The nanobody covered a largely helical face of a bacterial RelE/ParE family toxin from a type II toxin-antitoxin system, where a hydrophobic patch lay among charged side chains.

Target sequence: MRTPTFTTRARRDLAEDHAYIEAENPLAADRFALDIFNKIESIAALGLSGVSRSGYGAGLRSIAYRERVIFFRVDENELTVLRVLHGHQDISANDFKQEEN

Starting nanobody: EVQLLESGGGEVQPGGSLRLSCAASGFIVRVGLVSWYRQAPGKQREWVSTIQFFEPIQYAESVKGRFTISRDNAKNTLYLQMSSLRAEDTAVYYCAKLRLGSNPENPERVQYWGQGTLVTVKP

Computed backbone of the complex, before any changes:
């Protein structure tokens, strides 16, 4: 069974998004987070390909869900979530640089 | 309103086992950052263990291999299975919720505390 892994930036995206929603409605923030986590798990389990985003980085793929775009990469043994961004954000290759150390 | 209600404390002999429960309401345990802390008489409250969705489960060095944190998502409940208990494990144990991404090792980061449940390991 493939378990998704998360980059430091992806974990930050998820935490910041949750905190934003939680400020107004904690249970709604949890429900939304649960929906996103379940979607990421199904991408990994079902091997969903999404849309190629090689213009932002080699092997990068995306799936839109619930006004977010989930950016990920798949290799033989692992699905790595790189970012979870709002669907209306300006997006550049710089958004996908991993933090060192 | 977030509430955390601990239970399962009691007296045990050295080497014994207990399972602590923390019934949660007002948030979803599966997606939360939830932790156990403990406070021995006359000491500062210290971190014991943490579970959150996108990080590995973490344990304080003093309890690794003896304590297991877990959750039951259907019951929205956090557990701490304690085994090989020692006199130094005697403390009030607290369930806690933190904001996602927080460093749980600092108790000052806790958003919500439970009321605590006493564990006494007899000498």
């Amino acid at each position: 069974m493939r378990t998704p892994t998360f980059t430091t930036r992806a974990r930050r995206d998820l935490a910041e998004d949750h905190a934003y929603i939680e400020a107004e409605n904690p249970l709604a923030a949890d429900r939304f987070a649960l929906d996103i986590f379940n979607k990421i798990e199904s991408i990994a389990a079902l091997g969903l390909s999404g849309v190629s985003r090689s213009g932002y980085g080699a092997g990068l793929r995306s799936i839109a869900y619930r006004e977010r775009v989930i950016f990920f990469r798949v290799d033989e043994n692992e699905l790595t979530v790189l970012r979870v961004l709002h669907g209306h954000q300006d997006i550049s290759a710089n958004d996908f640089k991993q933090e060192e150390n | 309103e977030v509430q955390l209600l601990e239970s399962g404390g009691g007296e045990v002999q050295p080497g014994g086992s207990l399972r602590l429960s923390c019934a949660a309401s007002g948030f979803i345990v599966r997606v939360g950052l939830v932790s156990w802390y403990r406070q021995a008489p006359g000491k500062q409250r210290e971190w014991v263990s943490t579970i959150q969705f996108f990080e590995p489960i973490q344990y304080a060095e003093s309890v690794k291999g003896r304590f297991t944190i877990s959750r039951d998502n259907a019951k929205n409940t956090l557990y701490l299975q304690m085994s090989s208990l020692r006199a130094e494990d005697t403390a009030v144990y607290y369930c806690a919720k933190l904001r996602l991404g927080s460093n749980p090792e600092n108790p000052e980061r806790v958003q919500y505390w439970g009321q605590g449940t006493l564990v006494t390991v007899k000498p």

Residues are numbered sequentially along each chain, not by an antibody scheme. All structures and outcomes were computed, and none was checked by experiment.

At the start, the binder's CDR1 laid Ile28, Arg30 and Val31 along the target helix running from Asp30 to Glu41. In CDR2, Phe53 and Phe54 met target Phe37, while Glu55 paired with target Arg11. CDR3 set Leu100 against target Ala15 and His18, and its Lys97 and Arg99 formed salt bridges with target Glu22.

## Variant 1: E55R

E55R, in CDR2, was predicted to boost binding. The arginine still rested against target Arg11, but a salt bridge gave way to two neighboring positive charges. That would normally be a cost, so these contacts did not explain the gain. E55R was carried forward.

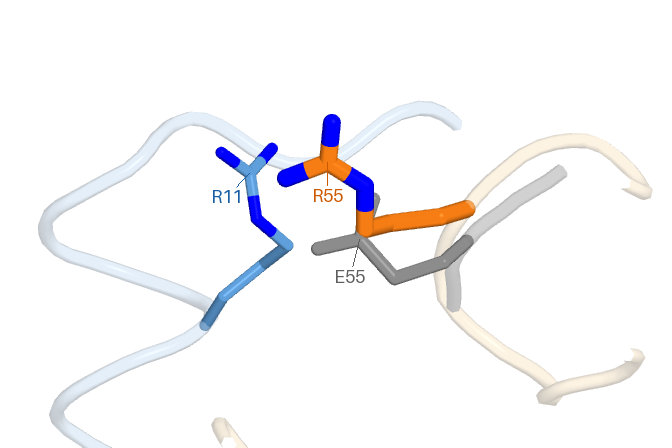
E55R beside target Arg11, with the old side chain in gray, the new one in orange and the target in blue. In every panel, a dashed line is a polar contact in that particular model; only those that persist from model to model count as bonds in the text.

## Variant 2: I28Y

With I28Y in CDR1, the binder ranked lower than the best design so far. Tyrosine kept the backbone hydrogen bond to target Asp30 and the packing on Asp30 and Arg31, and also reached Leu27 and Leu34. However, binder Val31 left target Ala33, and binder Arg99 lost its salt bridge to target Glu22. The larger ring may have shifted how the binder sat.

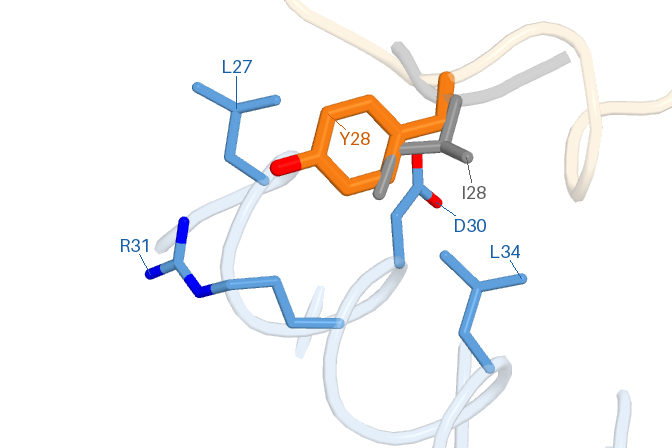
I28Y with target Leu27, Asp30, Arg31 and Leu34.

## Variant 3: R30E

The calculation disfavored R30E, a charge reversal in CDR1. Arginine had formed a hydrogen bond with target Asn38 and a salt bridge with Glu41, whereas glutamate retained only the contact with Leu34. Losing those polar partners was the likely cost.

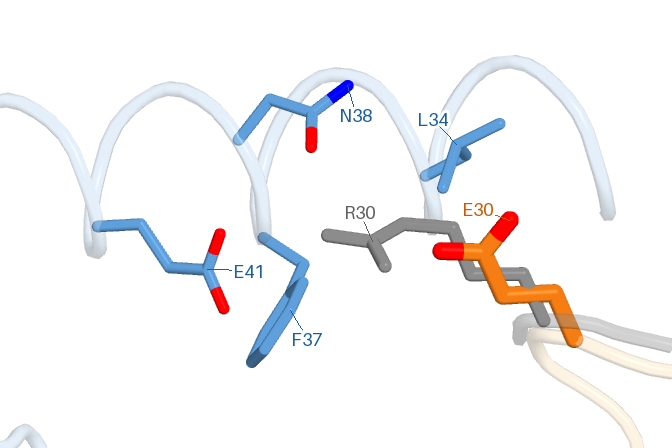
R30E with target Leu34, Phe37, Asn38 and Glu41.

## Variant 4: V31S/L100Y

V31S/L100Y was predicted to destabilize the complex severely. Binder Val31 had nestled against target Asp30, Ala33 and Leu34, and binder Leu100 against target Ala15 and His18. The variant could not be placed reliably on the target. Serine offered less nonpolar surface and tyrosine needed more room, but their effects could not be separated.

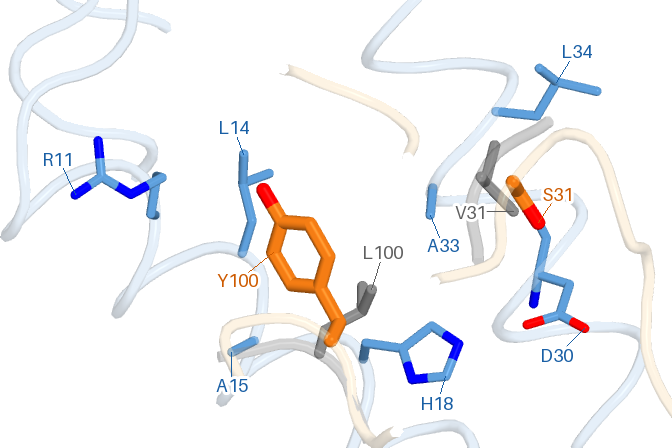
V31S/L100Y among target residues including Ala15, His18, Asp30, Ala33 and Leu34.

## Variant 5: R30K/G101I

R30K/G101I underperformed in silico. Lysine preserved arginine's contacts with target Leu34, Asn38 and Glu41. In CDR3, isoleucine lay against target Arg12 and Ala15, where glycine had only grazed Ala15, but the salt bridge from binder Arg99 to target Glu22 disappeared. Either edit could have been responsible for the decline.

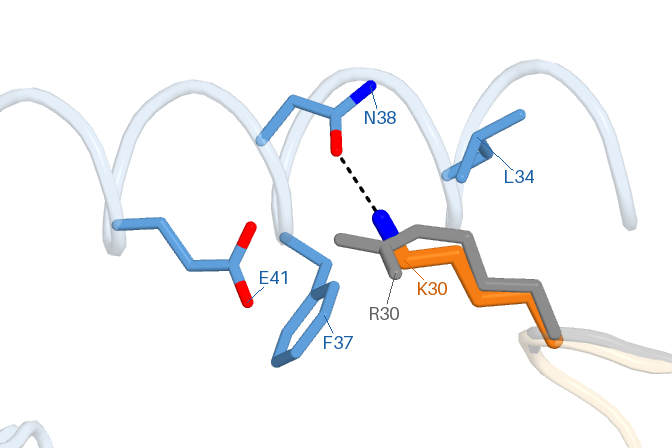
R30K with target Leu34, Phe37, Asn38 and Glu41.

## Variant 6: R30V/L100Q

The pair R30V/L100Q ranked far lower, and no dependable binding geometry emerged. Valine could not supply arginine's polar bonds to target Asn38 and Glu41, while glutamine put an amide where leucine had met target Ala15 and His18. Both were plausible costs, though neither was isolated.

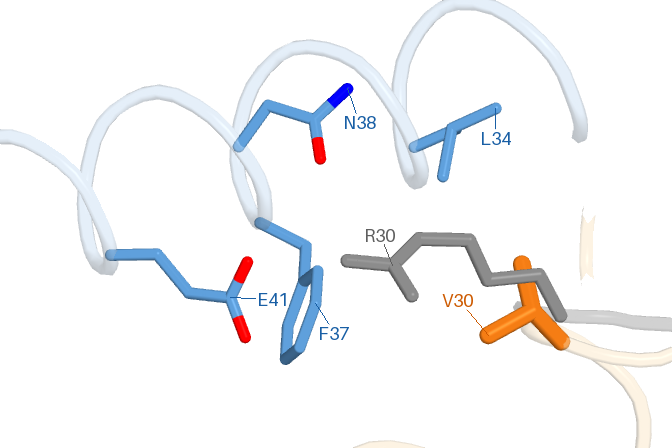
R30V with target Leu34, Phe37, Asn38 and Glu41.

## Variant 7: R30M

R30M was predicted to diminish binding sharply. Methionine still touched target Leu34 but lacked the bonds to Asn38 and Glu41, suggesting that a long side chain was not enough without a positive, hydrogen-bonding tip. The contacts did not show why it fared worse than glutamate.

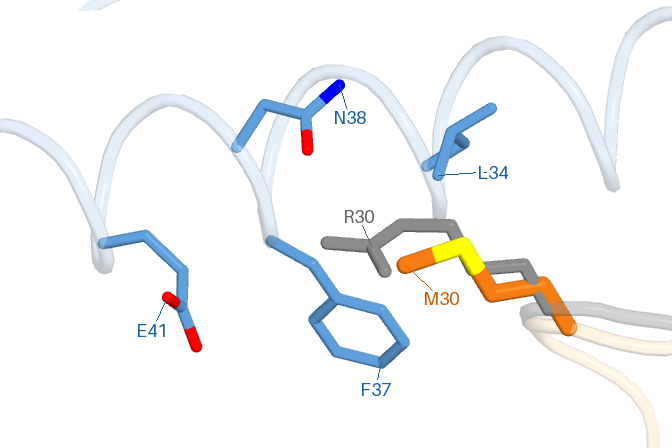
R30M with target Leu34, Phe37, Asn38 and Glu41.

## Variant 8: L100R

L100R was strongly disfavored by the calculation. With this single CDR3 edit, the binder's placement became uncertain. Leucine had fitted against target Ala15 and His18, a site that probably suited a compact hydrophobic group better than a long, charged one.

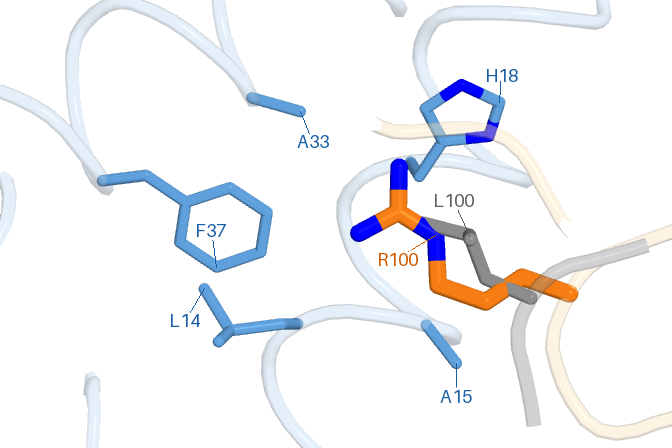
L100R with target Leu14, Ala15, His18, Ala33 and Phe37.

## Variant 9: I28K/L100I

I28K/L100I underperformed by a wide margin in silico, leaving no trustworthy model of the complex. Lysine introduced a charge where isoleucine had touched target Asp30 and Arg31. The other edit kept binder position 100 hydrophobic but moved its branch closer to the backbone, which might have spoiled the fit at target Ala15 and His18. The share of each edit was unknown.

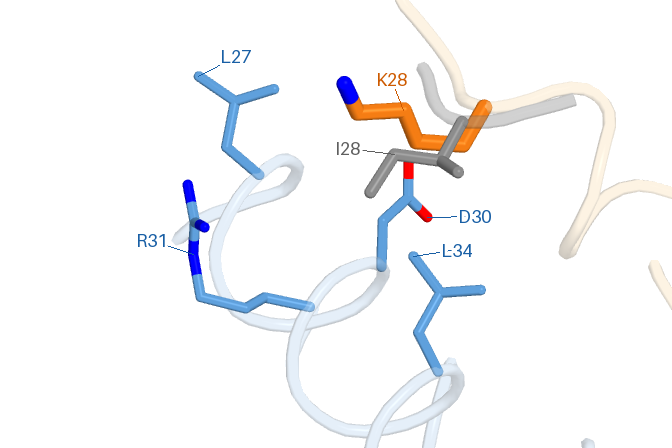
I28K with target Leu27, Asp30, Arg31 and Leu34.

## Variant 10: F54K

In CDR2, F54K was predicted to destabilize the complex. Lysine traded the ring's packing on target Phe6, Arg11 and Leu14 for a salt bridge with Glu41. Binder Arg30 lost its bonds to target Asn38 and Glu41, and binder Val31 left target Ala33. A new contact from binder Val2 to target Pro26 and a hydrogen bond from binder Gln111 to target Glu22 apparently did not compensate.

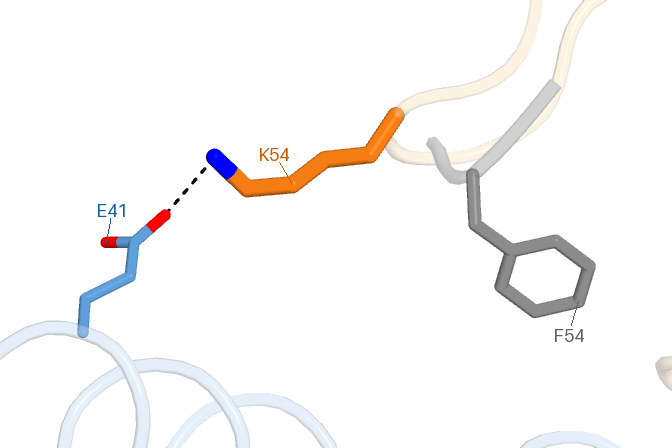
F54K with target Glu41, the old binder superimposed on the new pose.

## Variant 11: R55T/L100V

R55T/L100V ranked lower than the best design so far. Threonine stayed against target Arg11 and removed the pairing of like charges, while valine still met target Ala15 and His18. The contacts offered no clear cause, although either shorter side chain might have filled its site less well.

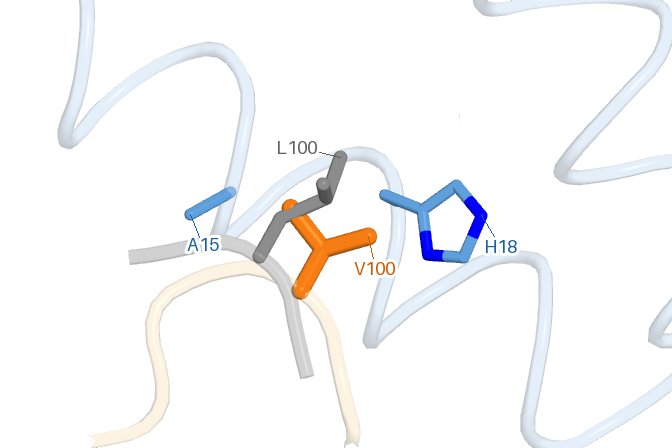
L100V with target Ala15 and His18.

## Variant 12: F53L

F53L, in CDR2, left predicted binding about the same and was not kept. Leucine took over the contact with target Phe37, suggesting that an aromatic ring was dispensable here. Binder Arg30 lost its hydrogen bond to target Asn38, and binder Val31 its contact with target Ala33, without an evident net penalty.

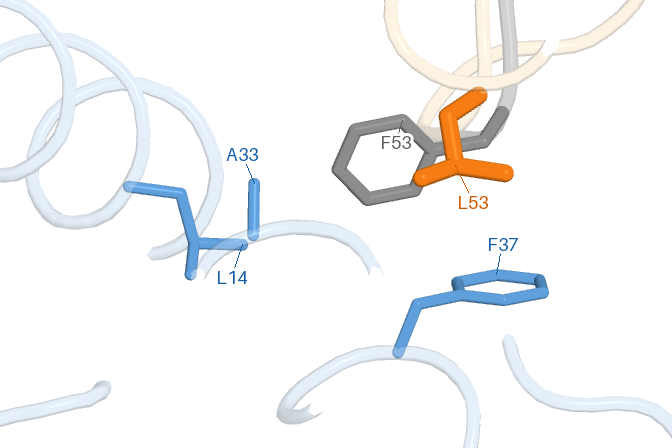
F53L with target Leu14, Ala33 and Phe37.

## Variant 13: F27Y/V31W

The calculation heavily disfavored F27Y/V31W, both in CDR1, and gave no reliable arrangement of the two proteins. Binder Phe27 had only brushed target Asp30, whereas Val31 had sat directly on the target helix. Crowding by tryptophan seemed the likelier cause, but it was not tested alone.

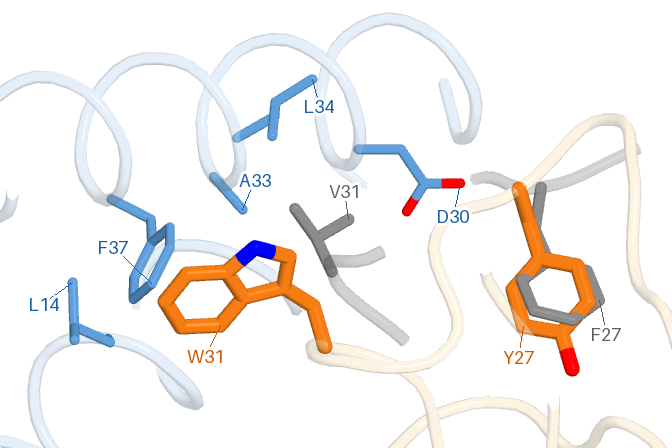
F27Y/V31W with target Leu14, Asp30, Ala33, Leu34 and Phe37.

## Variant 14: F53N

F53N ranked about level with the best design so far and was not carried forward. Asparagine still touched target Phe37, but neighboring binder Phe54 moved from target Arg11 and Leu14 to Pro4 and Thr5, forming a backbone-to-backbone hydrogen bond with Phe6. Binder Ile28 also lost contact with target Arg31. The gains and losses appeared to cancel.

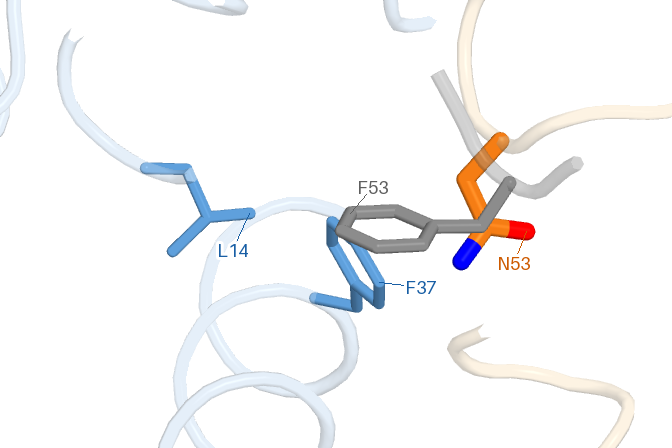
F53N with target Leu14 and Phe37.

## Variant 15: V29I/F53Q

V29I/F53Q was predicted to stabilize the complex, and both edits joined E55R. Glutamine kept the contact with target Phe37 and added a hydrogen bond to Glu41. The changes seen with F53N recurred, including the move of binder Phe54 onto the target strand from Pro4 to Phe6.

Glutamine's longer reach to target Glu41 may have tipped the balance. Binder position 29, in CDR1, made no lasting target contact before or after, but isoleucine could have influenced the loop's shape, so neither edit could be credited alone.

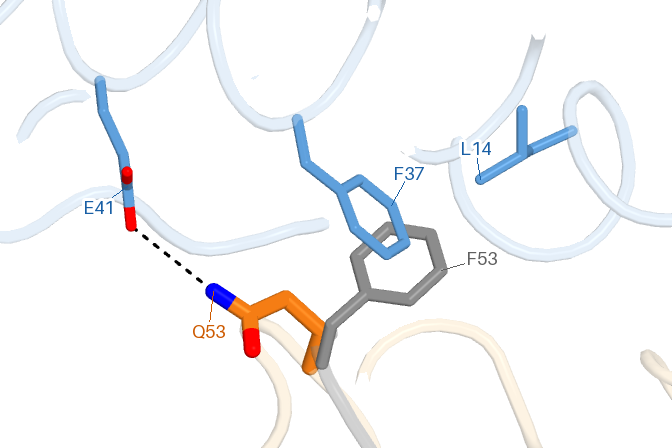
F53Q with target Leu14, Phe37 and Glu41.

## Variant 16: Q52E

Q52E, in CDR2, outperformed the best design so far in silico and was kept. Glutamine had scarcely reached target Arg11, but glutamate lay against it and formed a salt bridge. Binder Gly101 and Ser102 also gained backbone hydrogen bonds to that arginine. The negative charge probably held it where CDR2 and CDR3 could both engage it.

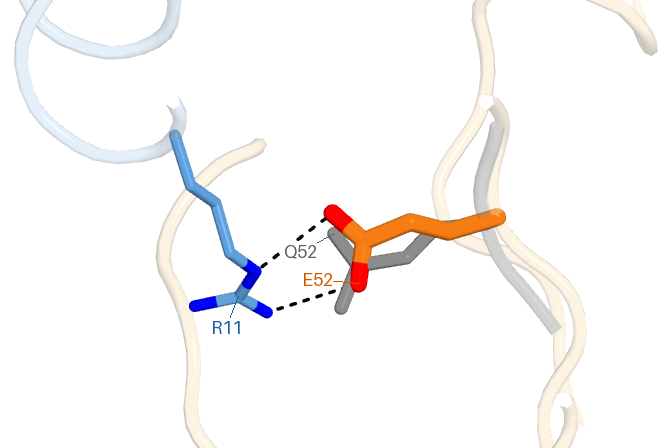
Q52E with target Arg11.

## Variant 17: F54W

F54W was predicted to diminish binding. Tryptophan kept phenylalanine's contacts with target Pro4, Thr5, Phe6, Phe37, Ile40 and Glu41, along with the backbone hydrogen bond to Phe6. However, binder Gln53 lost its hydrogen bond to target Glu41. The bigger ring found no new partner and may have displaced its neighbor.

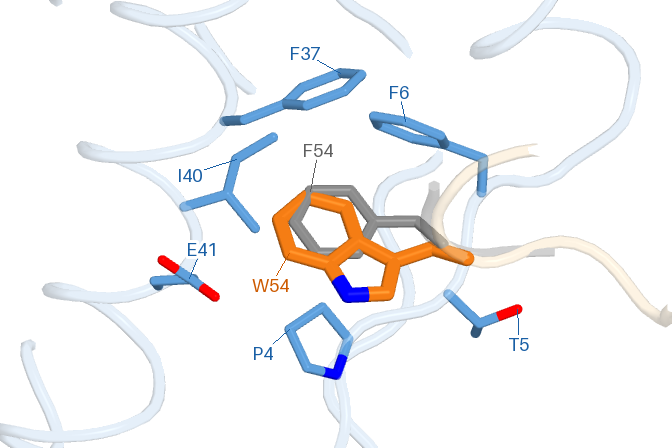
F54W with target Pro4, Thr5, Phe6, Phe37, Ile40 and Glu41.

## The final design

The best design overall carried V29I/Q52E/F53Q/E55R. It ranked far higher than the starting nanobody, and its interface was predicted with confidence.

Final sequence: EVQLLESGGGEVQPGGSLRLSCAASGFIIRVGLVSWYRQAPGKQREWVSTIEQFRPIQYAESVKGRFTISRDNAKNTLYLQMSSLRAEDTAVYYCAKLRLGSNPENPERVQYWGQGTLVTVKP

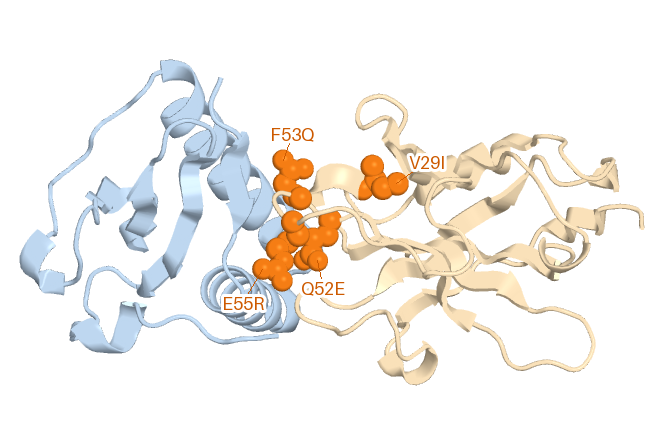
The final complex, with the target in pale blue, the binder in pale orange and the side chains changed from the start as orange spheres.

## What this target wants

In CDR1, the predictions favored Arg30, whose positive tip reached target Asn38 and Glu41, with compact hydrophobic Ile28 and Val31 against the same helix. In CDR3 they favored Leu100 on target Ala15 and His18. Every variant that replaced this leucine ranked lower, although only arginine was tried alone.

In CDR2, they favored an acidic residue at position 52 to pair with target Arg11, and phenylalanine at 54 between the target's strand and helix. Position 53 tolerated smaller or polar side chains, with glutamine doing best in the company of Ile29. Arginine was preferred to glutamate at 55 for unclear reasons, though in the final model it hydrogen-bonded to the backbone of target Phe6.

The predictions argued against removing the positive charge at binder position 30, putting a positive charge at 54 or 100, and enlarging 28 or 54. Serine and tryptophan at 31 were also suspect, though each was tried only alongside another edit. Extra packing was not favored when it came at the expense of existing salt bridges or hydrogen bonds.